The target is a DUF6415 family natural product biosynthesis protein from Streptomyces. Its site is a mostly helical surface that mixes hydrophobic side chains with acidic and other polar ones.

Target sequence: MSGAHTVLHDPHGLLDAELPLDRAPYEALVTAVLAWQNPNLTPGDFEQIALQLTGHARAVAADVQRHAAALPKNDGRGALAEVILREAAGRLSQPIQGTAHCAQNRARLVRALYERLDRLTEALPAAP

Starting minibinder, 64 residues: SKSKEEQLEAAIKFFRKVYRKMAKKEGKMDEKAFEKFLKELYKTGNILLMFIKFYRYMYEVFNN

Predicted complex (target, then binder):
Amino acid sequence: MSGAHTVLHDPHGLLDAELPLDRAPYEALVTAVLAWQNPNLTPGDFEQIALQLTGHARAVAADVQRHAAALPKNDGRGALAEVILREAAGRLSQPIQGTAHCAQNRARLVRALYERLDRLTEALPAAP
Amino acid sequence: SKSKEEQLEAAIKFFRKVYRKMAKKEGKMDEKAFEKFLKELYKTGNILLMFIKFYRYMYEVFNN
């Protein structure tokens, strides 16, 4: 079992749910992960990073869902958020593998969720 | 986006939050040792290595 390095992350997003979302360290991690070229890491290291990104992605997805639910029903951003959240749930249900590809896939998901969250939290002009 | 130094400092603050929650939960708080570890972690200057080393430290402290 390749889980020897996975025991101490925040898989349920509890820290993020009870505190302001700690975006900056995870954005830095995402940037570093996506810049990999022939990383000198073990499968356990890849798995550990993917687990951290998975837990964070779930926390951001919960935030996206919360903001989307607060929008008026006729706001198209709610429909787009629903599509993105369905895709995220599908991707996050896949087993974590100790590969650079898996970790990078999770990193792209975190980035996409933050892009969506930013659209949901933008100040809106008055509705027509 | 934040400067590299700001990103590293934000990560250290986050790791401190994670450590304190886990150490309190497990009844194994040793802030002096942890803060010494964080000083060494910051010196790596590499966010990827900091995440890897932090979670290895957490595994070693709380699973033995």

All structures and effects here come from comparing computed models, not from measurement. Each variant is built on and judged against the template, the best design so far. Residues belong to the binder unless marked as the target's.

What does Q7V/I47L do, given that Q7 in helix 1 and I47 in helix 3 both rest on target A28?

Prediction: The pair is damaging. L47 keeps that contact, but V7 only grazes target A28, perhaps because valine is too short.

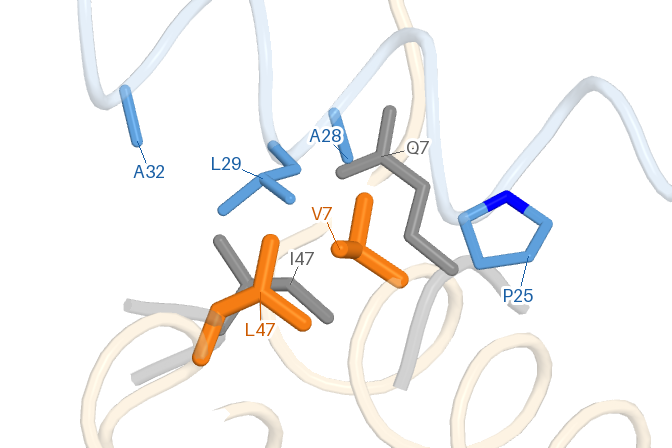
Q7V/I47L near target P25, A28 and L29, with old side chains gray, new ones orange and target residues blue. The close-ups each come from a single predicted structure, whose polar contacts are dashed; only those that persist from model to model count as bonds in the text.

In helix 1, F14 lies against target D22, P25 and Y26, while K21 forms a salt bridge with target E18. How does F14H/K21L fare?

Prediction: Modelled affinity rises, and this becomes the template. H14 keeps the packing and adds hydrogen bonds to target D22 and Y26, while L21 lies against target L15 and E18. Either the polar ring or the added hydrophobic contact could be responsible.

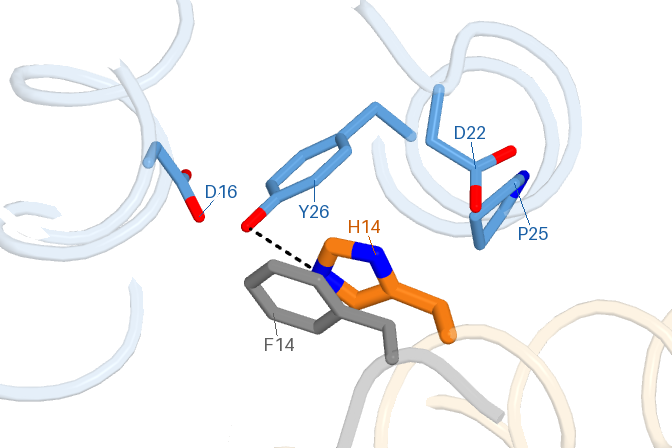
F14H beside target D22, P25 and Y26.

In helix 3, F51 covers target P25, Y26 and L29, and Y55 meets target Q48 and hydrogen-bonds to target Q52. What follows from F51G/Y55Q?

Prediction: The change is severely damaging, and the binder cannot be placed reliably. Removing two aromatic rings probably empties much of the interface, and glycine may also loosen the helix.

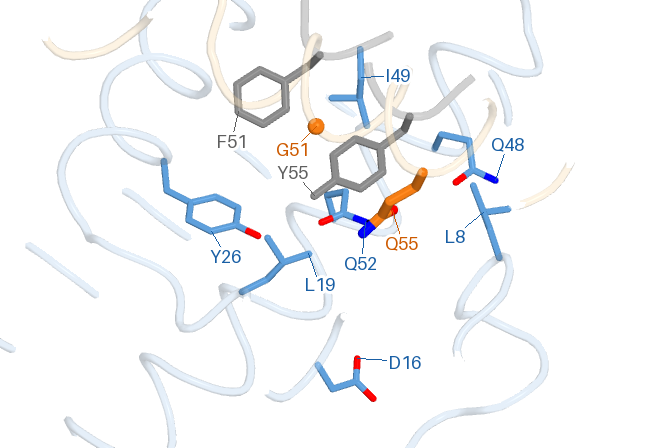
F51G/Y55Q with target Y26, Q48, I49 and Q52.

What about I47V/F51I, which keeps hydrophobic residues where I47 meets target A28 and F51 meets target P25, Y26 and L29?

Prediction: Computed affinity falls steeply, with no dependable binding arrangement. Hydrophobic character alone seems insufficient when both side chains shrink.

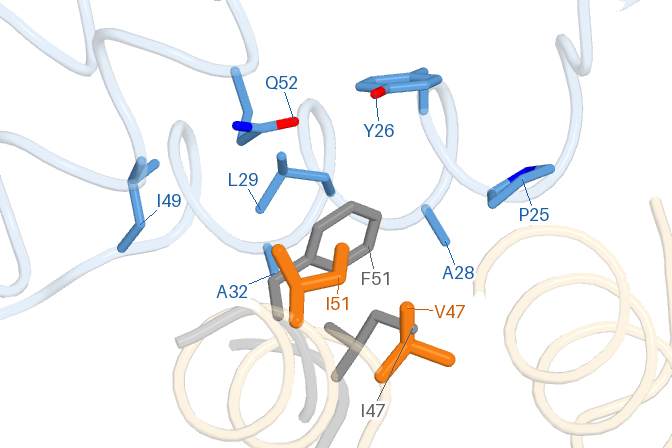
I47V/F51I near target P25, Y26, A28 and L29.

L48, in helix 3, touches target A32 and W36. What happens when L48F/F51Y enlarges it and adds a hydroxyl to the ring facing target P25, Y26 and L29?

Prediction: This is highly damaging and leaves the binder's position uncertain. Crowding at position 48 or burial of the hydroxyl could be the cause.

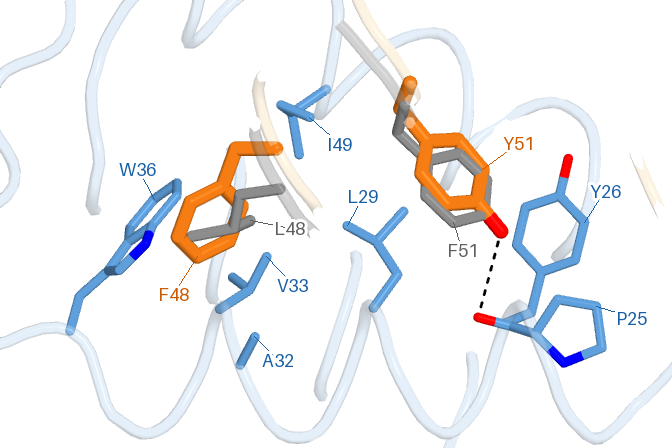
L48F/F51Y amid target Y26, L29, A32 and W36.

In helix 1, L21 contacts target L15 and E18, and M22 contacts target L8. What is the effect of L21P/M22I?

Prediction: Expected affinity falls sharply. P21 holds no stable contact, I22 meets target L14 instead, and Y59 loses its packing against target H5. Proline lacks the backbone hydrogen a helix relies on, so it may distort this segment.

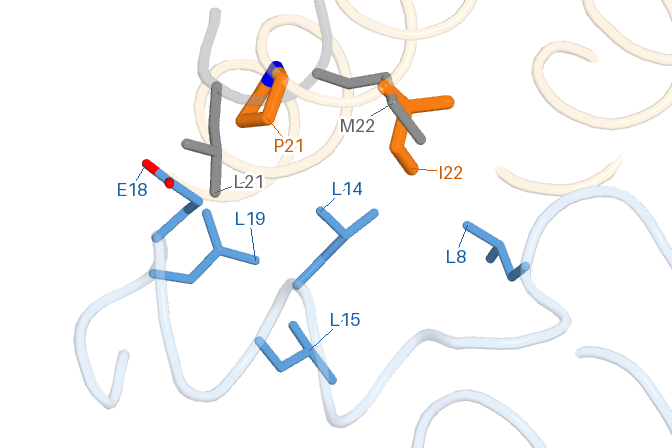
L21P/M22I near target L8, L14, L15 and E18.

How does M22A/I47F compare, shrinking the residue on target L8 and enlarging the one on target A28?

Prediction: It is strongly damaging. F47 spans target P25, A28 and L29, while A22 merely brushes target L15. Elsewhere, K25 gains target L15, F62 gains target H9, and Y59 no longer rests against target H5. These contacts do not readily explain the drop.

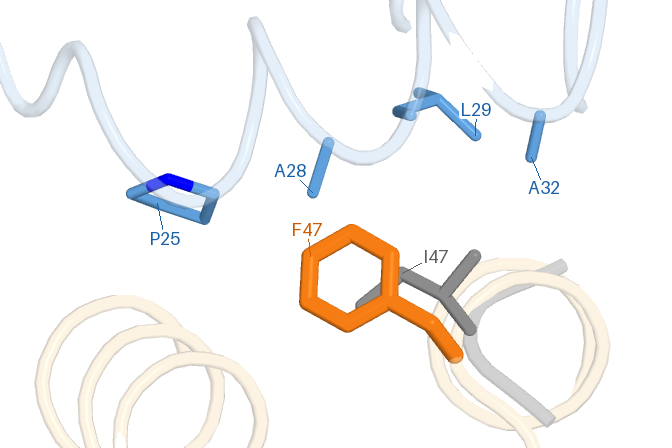
I47F beside target P25, A28 and L29.

L48F/F51N puts a ring where L48 meets target A32 and W36, and a small amide where F51 covers target P25, Y26 and L29. What results?

Prediction: Modelled affinity falls a long way, and no trustworthy placement emerges. Asparagine is probably a poor match for this largely hydrophobic patch, though the bulkier F48 may contribute.

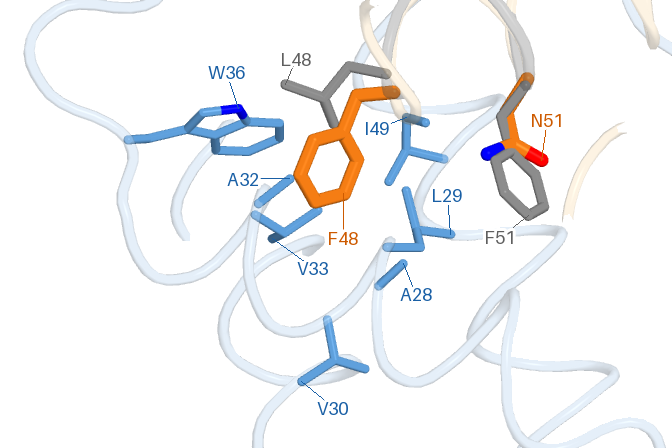
L48F/F51N, laid onto the earlier design's pose, near target L29, A32 and W36.

K17, in helix 1, touches target L19 and forms a salt bridge with target D22, while L21 lies on target L15 and E18. What does K17N/L21Q bring?

Prediction: A large fall in predicted affinity follows. Q21 hydrogen-bonds to target E18, but N17 scarcely reaches target L19, the binder shifts, and M22 and Y59 lose contacts. Neutral amides apparently cannot replace a charge pair and a hydrophobic side chain together.

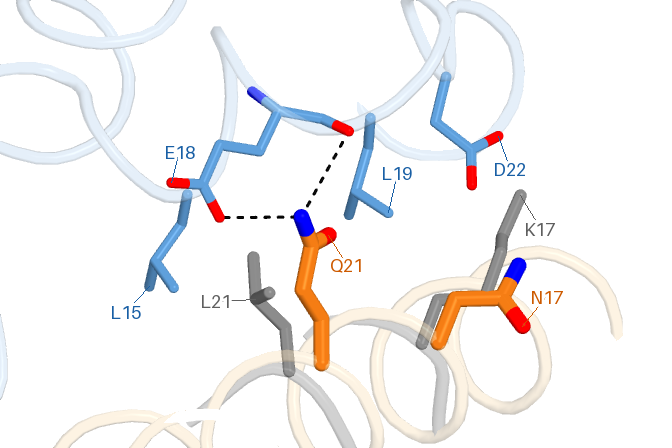
K17N/L21Q near target L15, E18, L19 and D22.

K17V/L48F replaces the lysine on target L19 and D22 along with the leucine on target A32 and W36. Which way does it go?

Prediction: This variant is very damaging. F48 reaches target W36, L41 and I49, and V17 keeps target L19, but the salt bridge is gone and H14 also lets go of target D22. Losing both links to that aspartate may be the main cost, although the two substitutions cannot be separated.

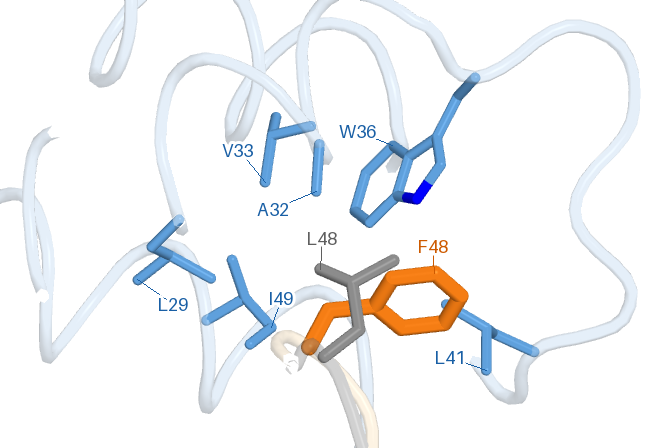
L48F among target A32, W36, L41 and I49.

N63, in the terminal loop, only skims target L8. What comes of F51I/N63Q, which lengthens it and removes the ring from target P25, Y26 and L29?

Prediction: Computed affinity falls substantially. Q63 touches target L8 and hydrogen-bonds to the backbone of target H9, but I51 retains only target L29, and several helix 1 contacts rearrange. A new bond at the edge seemingly cannot make up for thinner packing in the center.

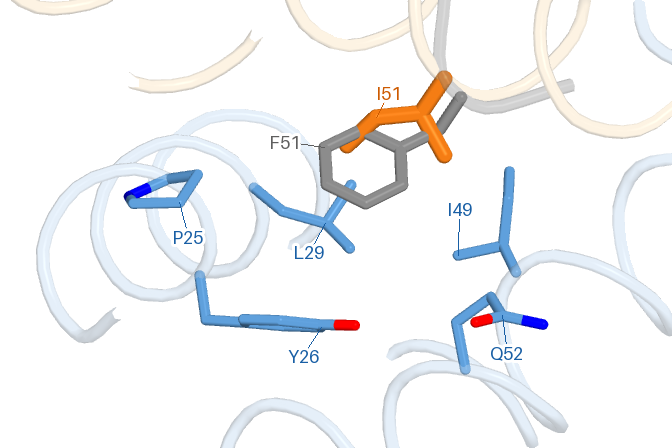
F51I facing target P25, Y26 and L29.

H14 hydrogen-bonds to target D22 and Y26 and touches target P25, while Y55 hydrogen-bonds to target Q52. How does H14S/Y55F rank?

Prediction: The combination is damaging. S14 still bonds to target D22 but leaves target P25 and Y26. F55 lies against target L8, Q48 and Q52 without a hydrogen bond, and M22 loses target L8. Either the missing histidine ring or the missing tyrosine hydroxyl could account for this.

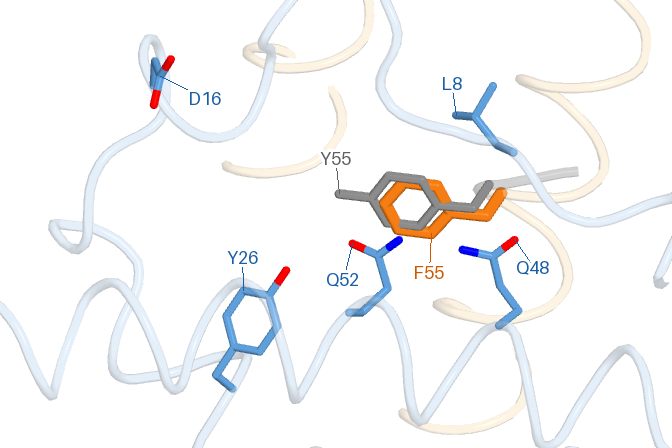
Y55F beside target L8, Q48 and Q52.

R56, in helix 3, forms a salt bridge with target D45, as K17 does with target D22. What if K17V/R56T makes both positions neutral?

Prediction: Expected affinity falls. V17 holds only target L19 and T56 finds no lasting partner, although F51 gains packing and a backbone hydrogen bond with target Q52. This suggests that at least one of the charge pairs is useful.

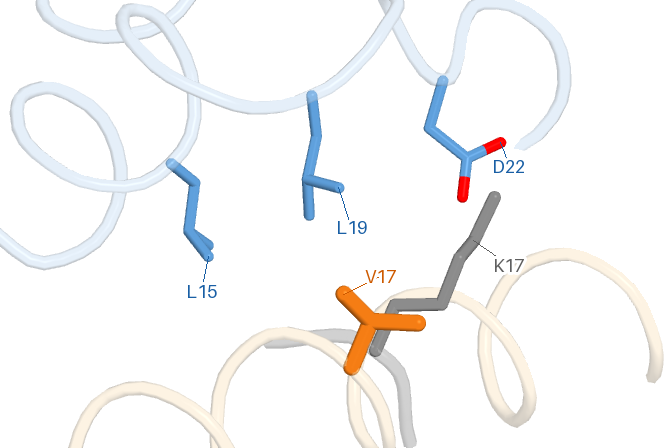
K17V near target L15, L19 and D22.

A10, in helix 1, lightly touches target A24 and P25. What does A10Y/F51L do by adding a ring there and trading the one on target P25, Y26 and L29 for leucine?

Prediction: The exchange is severely damaging. Y10 rests on target A24, and L51 meets target L29 and I49 but not target P25 or Y26. Like isoleucine, leucine appears unable to cover the surface that a flat ring does.

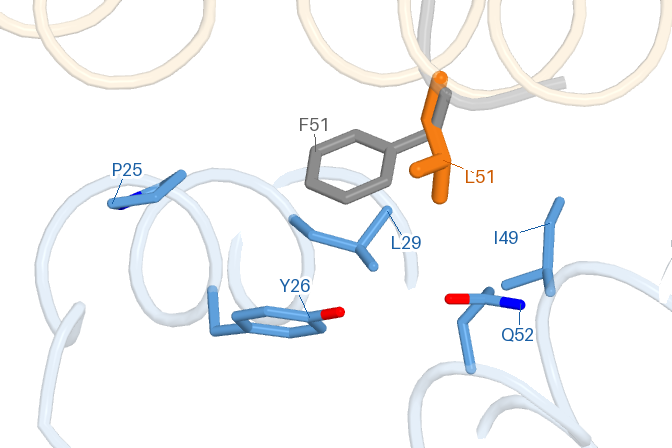
F51L amid target P25, Y26, L29 and I49.

L48 sits on target A32 and W36, while Y59, also in helix 3, lies along target H5, T6 and V7 and hydrogen-bonds to the backbone of target H5. What is the outcome of L48V/Y59D?

Prediction: The pair is advantageous and is carried forward as the template. V48 contacts target W36 and I49, D59 touches target L8, and F51 adds target Q52. The smaller valine may let helix 3 settle more snugly, but the aspartate could also be responsible.

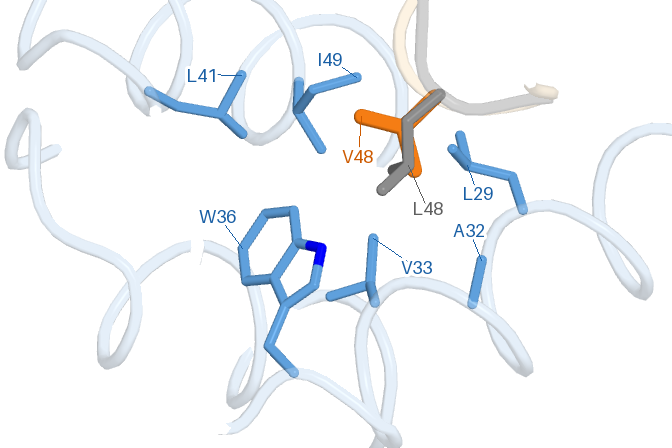
L48V near target A32, W36 and I49.

K2, in the opening loop, grazes target A24, and L21 now lies across target L15, E18 and L19. How does K2L/L21F perform?

Prediction: Modelled affinity rises, making this the template. L2 still only grazes target A24 and F21 keeps the same partners, while F51 loses target Q52 and Y55 loses target H9. The contacts show no clear cause, though a broader side chain at position 21 may cover the target's leucines more fully.

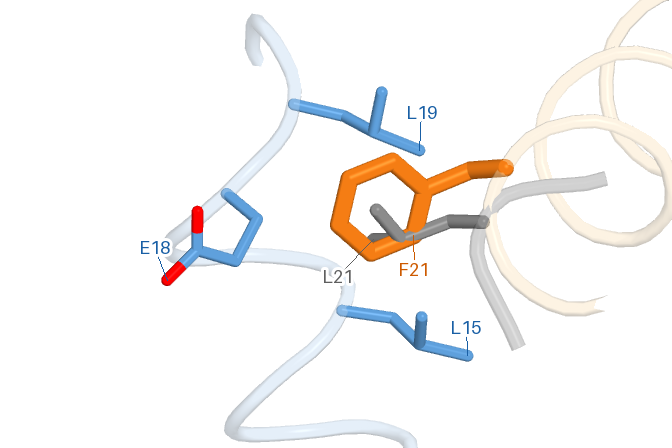
L21F against target L15, E18 and L19.

Q7 rests on target A28, and H14 hydrogen-bonds to target D22 while lying against target P25 and Y26. What does Q7M/H14Q yield?

Prediction: Computed affinity falls. M7 stays on target A28, while Q14 touches target L21, D22 and P25, bonds to the backbone of target D22, and leaves target Y26. A flexible amide may fit here less well than the histidine ring, though M7 could share the cost.

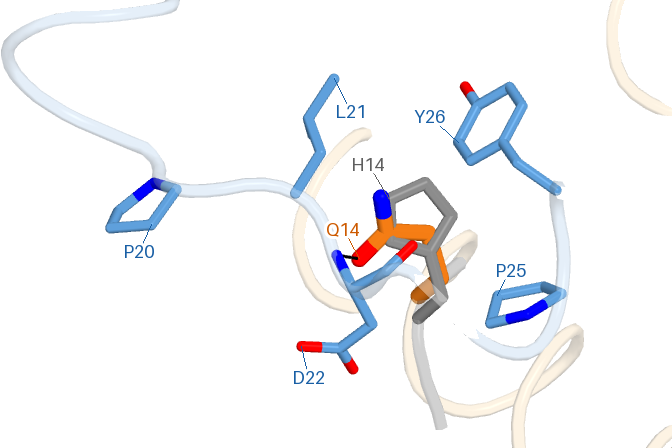
H14Q beside target L21, D22, P25 and Y26.

The best design carries K2L/F14H/K21F/L48V/Y59D relative to the start, and its predicted affinity is far higher.

Final sequence: SLSKEEQLEAAIKHFRKVYRFMAKKEGKMDEKAFEKFLKELYKTGNIVLMFIKFYRYMDEVFNN

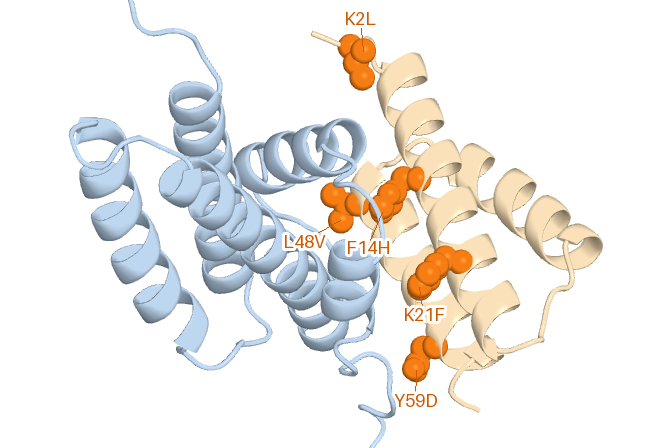
The whole final complex, with the target pale blue, the binder pale orange and the side chains that differ from the start as orange spheres.

The predictions favor a binder that presents helices 1 and 3, with a hydrophobic center flanked by polar contacts. In helix 3, they favor phenylalanine at position 51, over target P25, Y26 and L29. Every variant replacing it is strongly damaging, although each carries a second substitution. Around it, the preferred design uses aliphatic side chains: I47 on target A28 and L29, a compact V48 on target W36 and I49, and I52 on target D45 and I49. Y55 lies against target Q52, and R56 pairs with target D45.

In helix 1, the models favor a ring that can both pack and hydrogen-bond at position 14, as histidine does at target D22, P25 and Y26. They also favor lysine at 17 for target D22 and a large hydrophobic residue at 21 for target L15 and L19. Judging from paired substitutions, the things to avoid are replacing F51, putting phenylalanine at 47 or 48, placing proline in helix 1, and taking away the positive partners of target D22 and D45.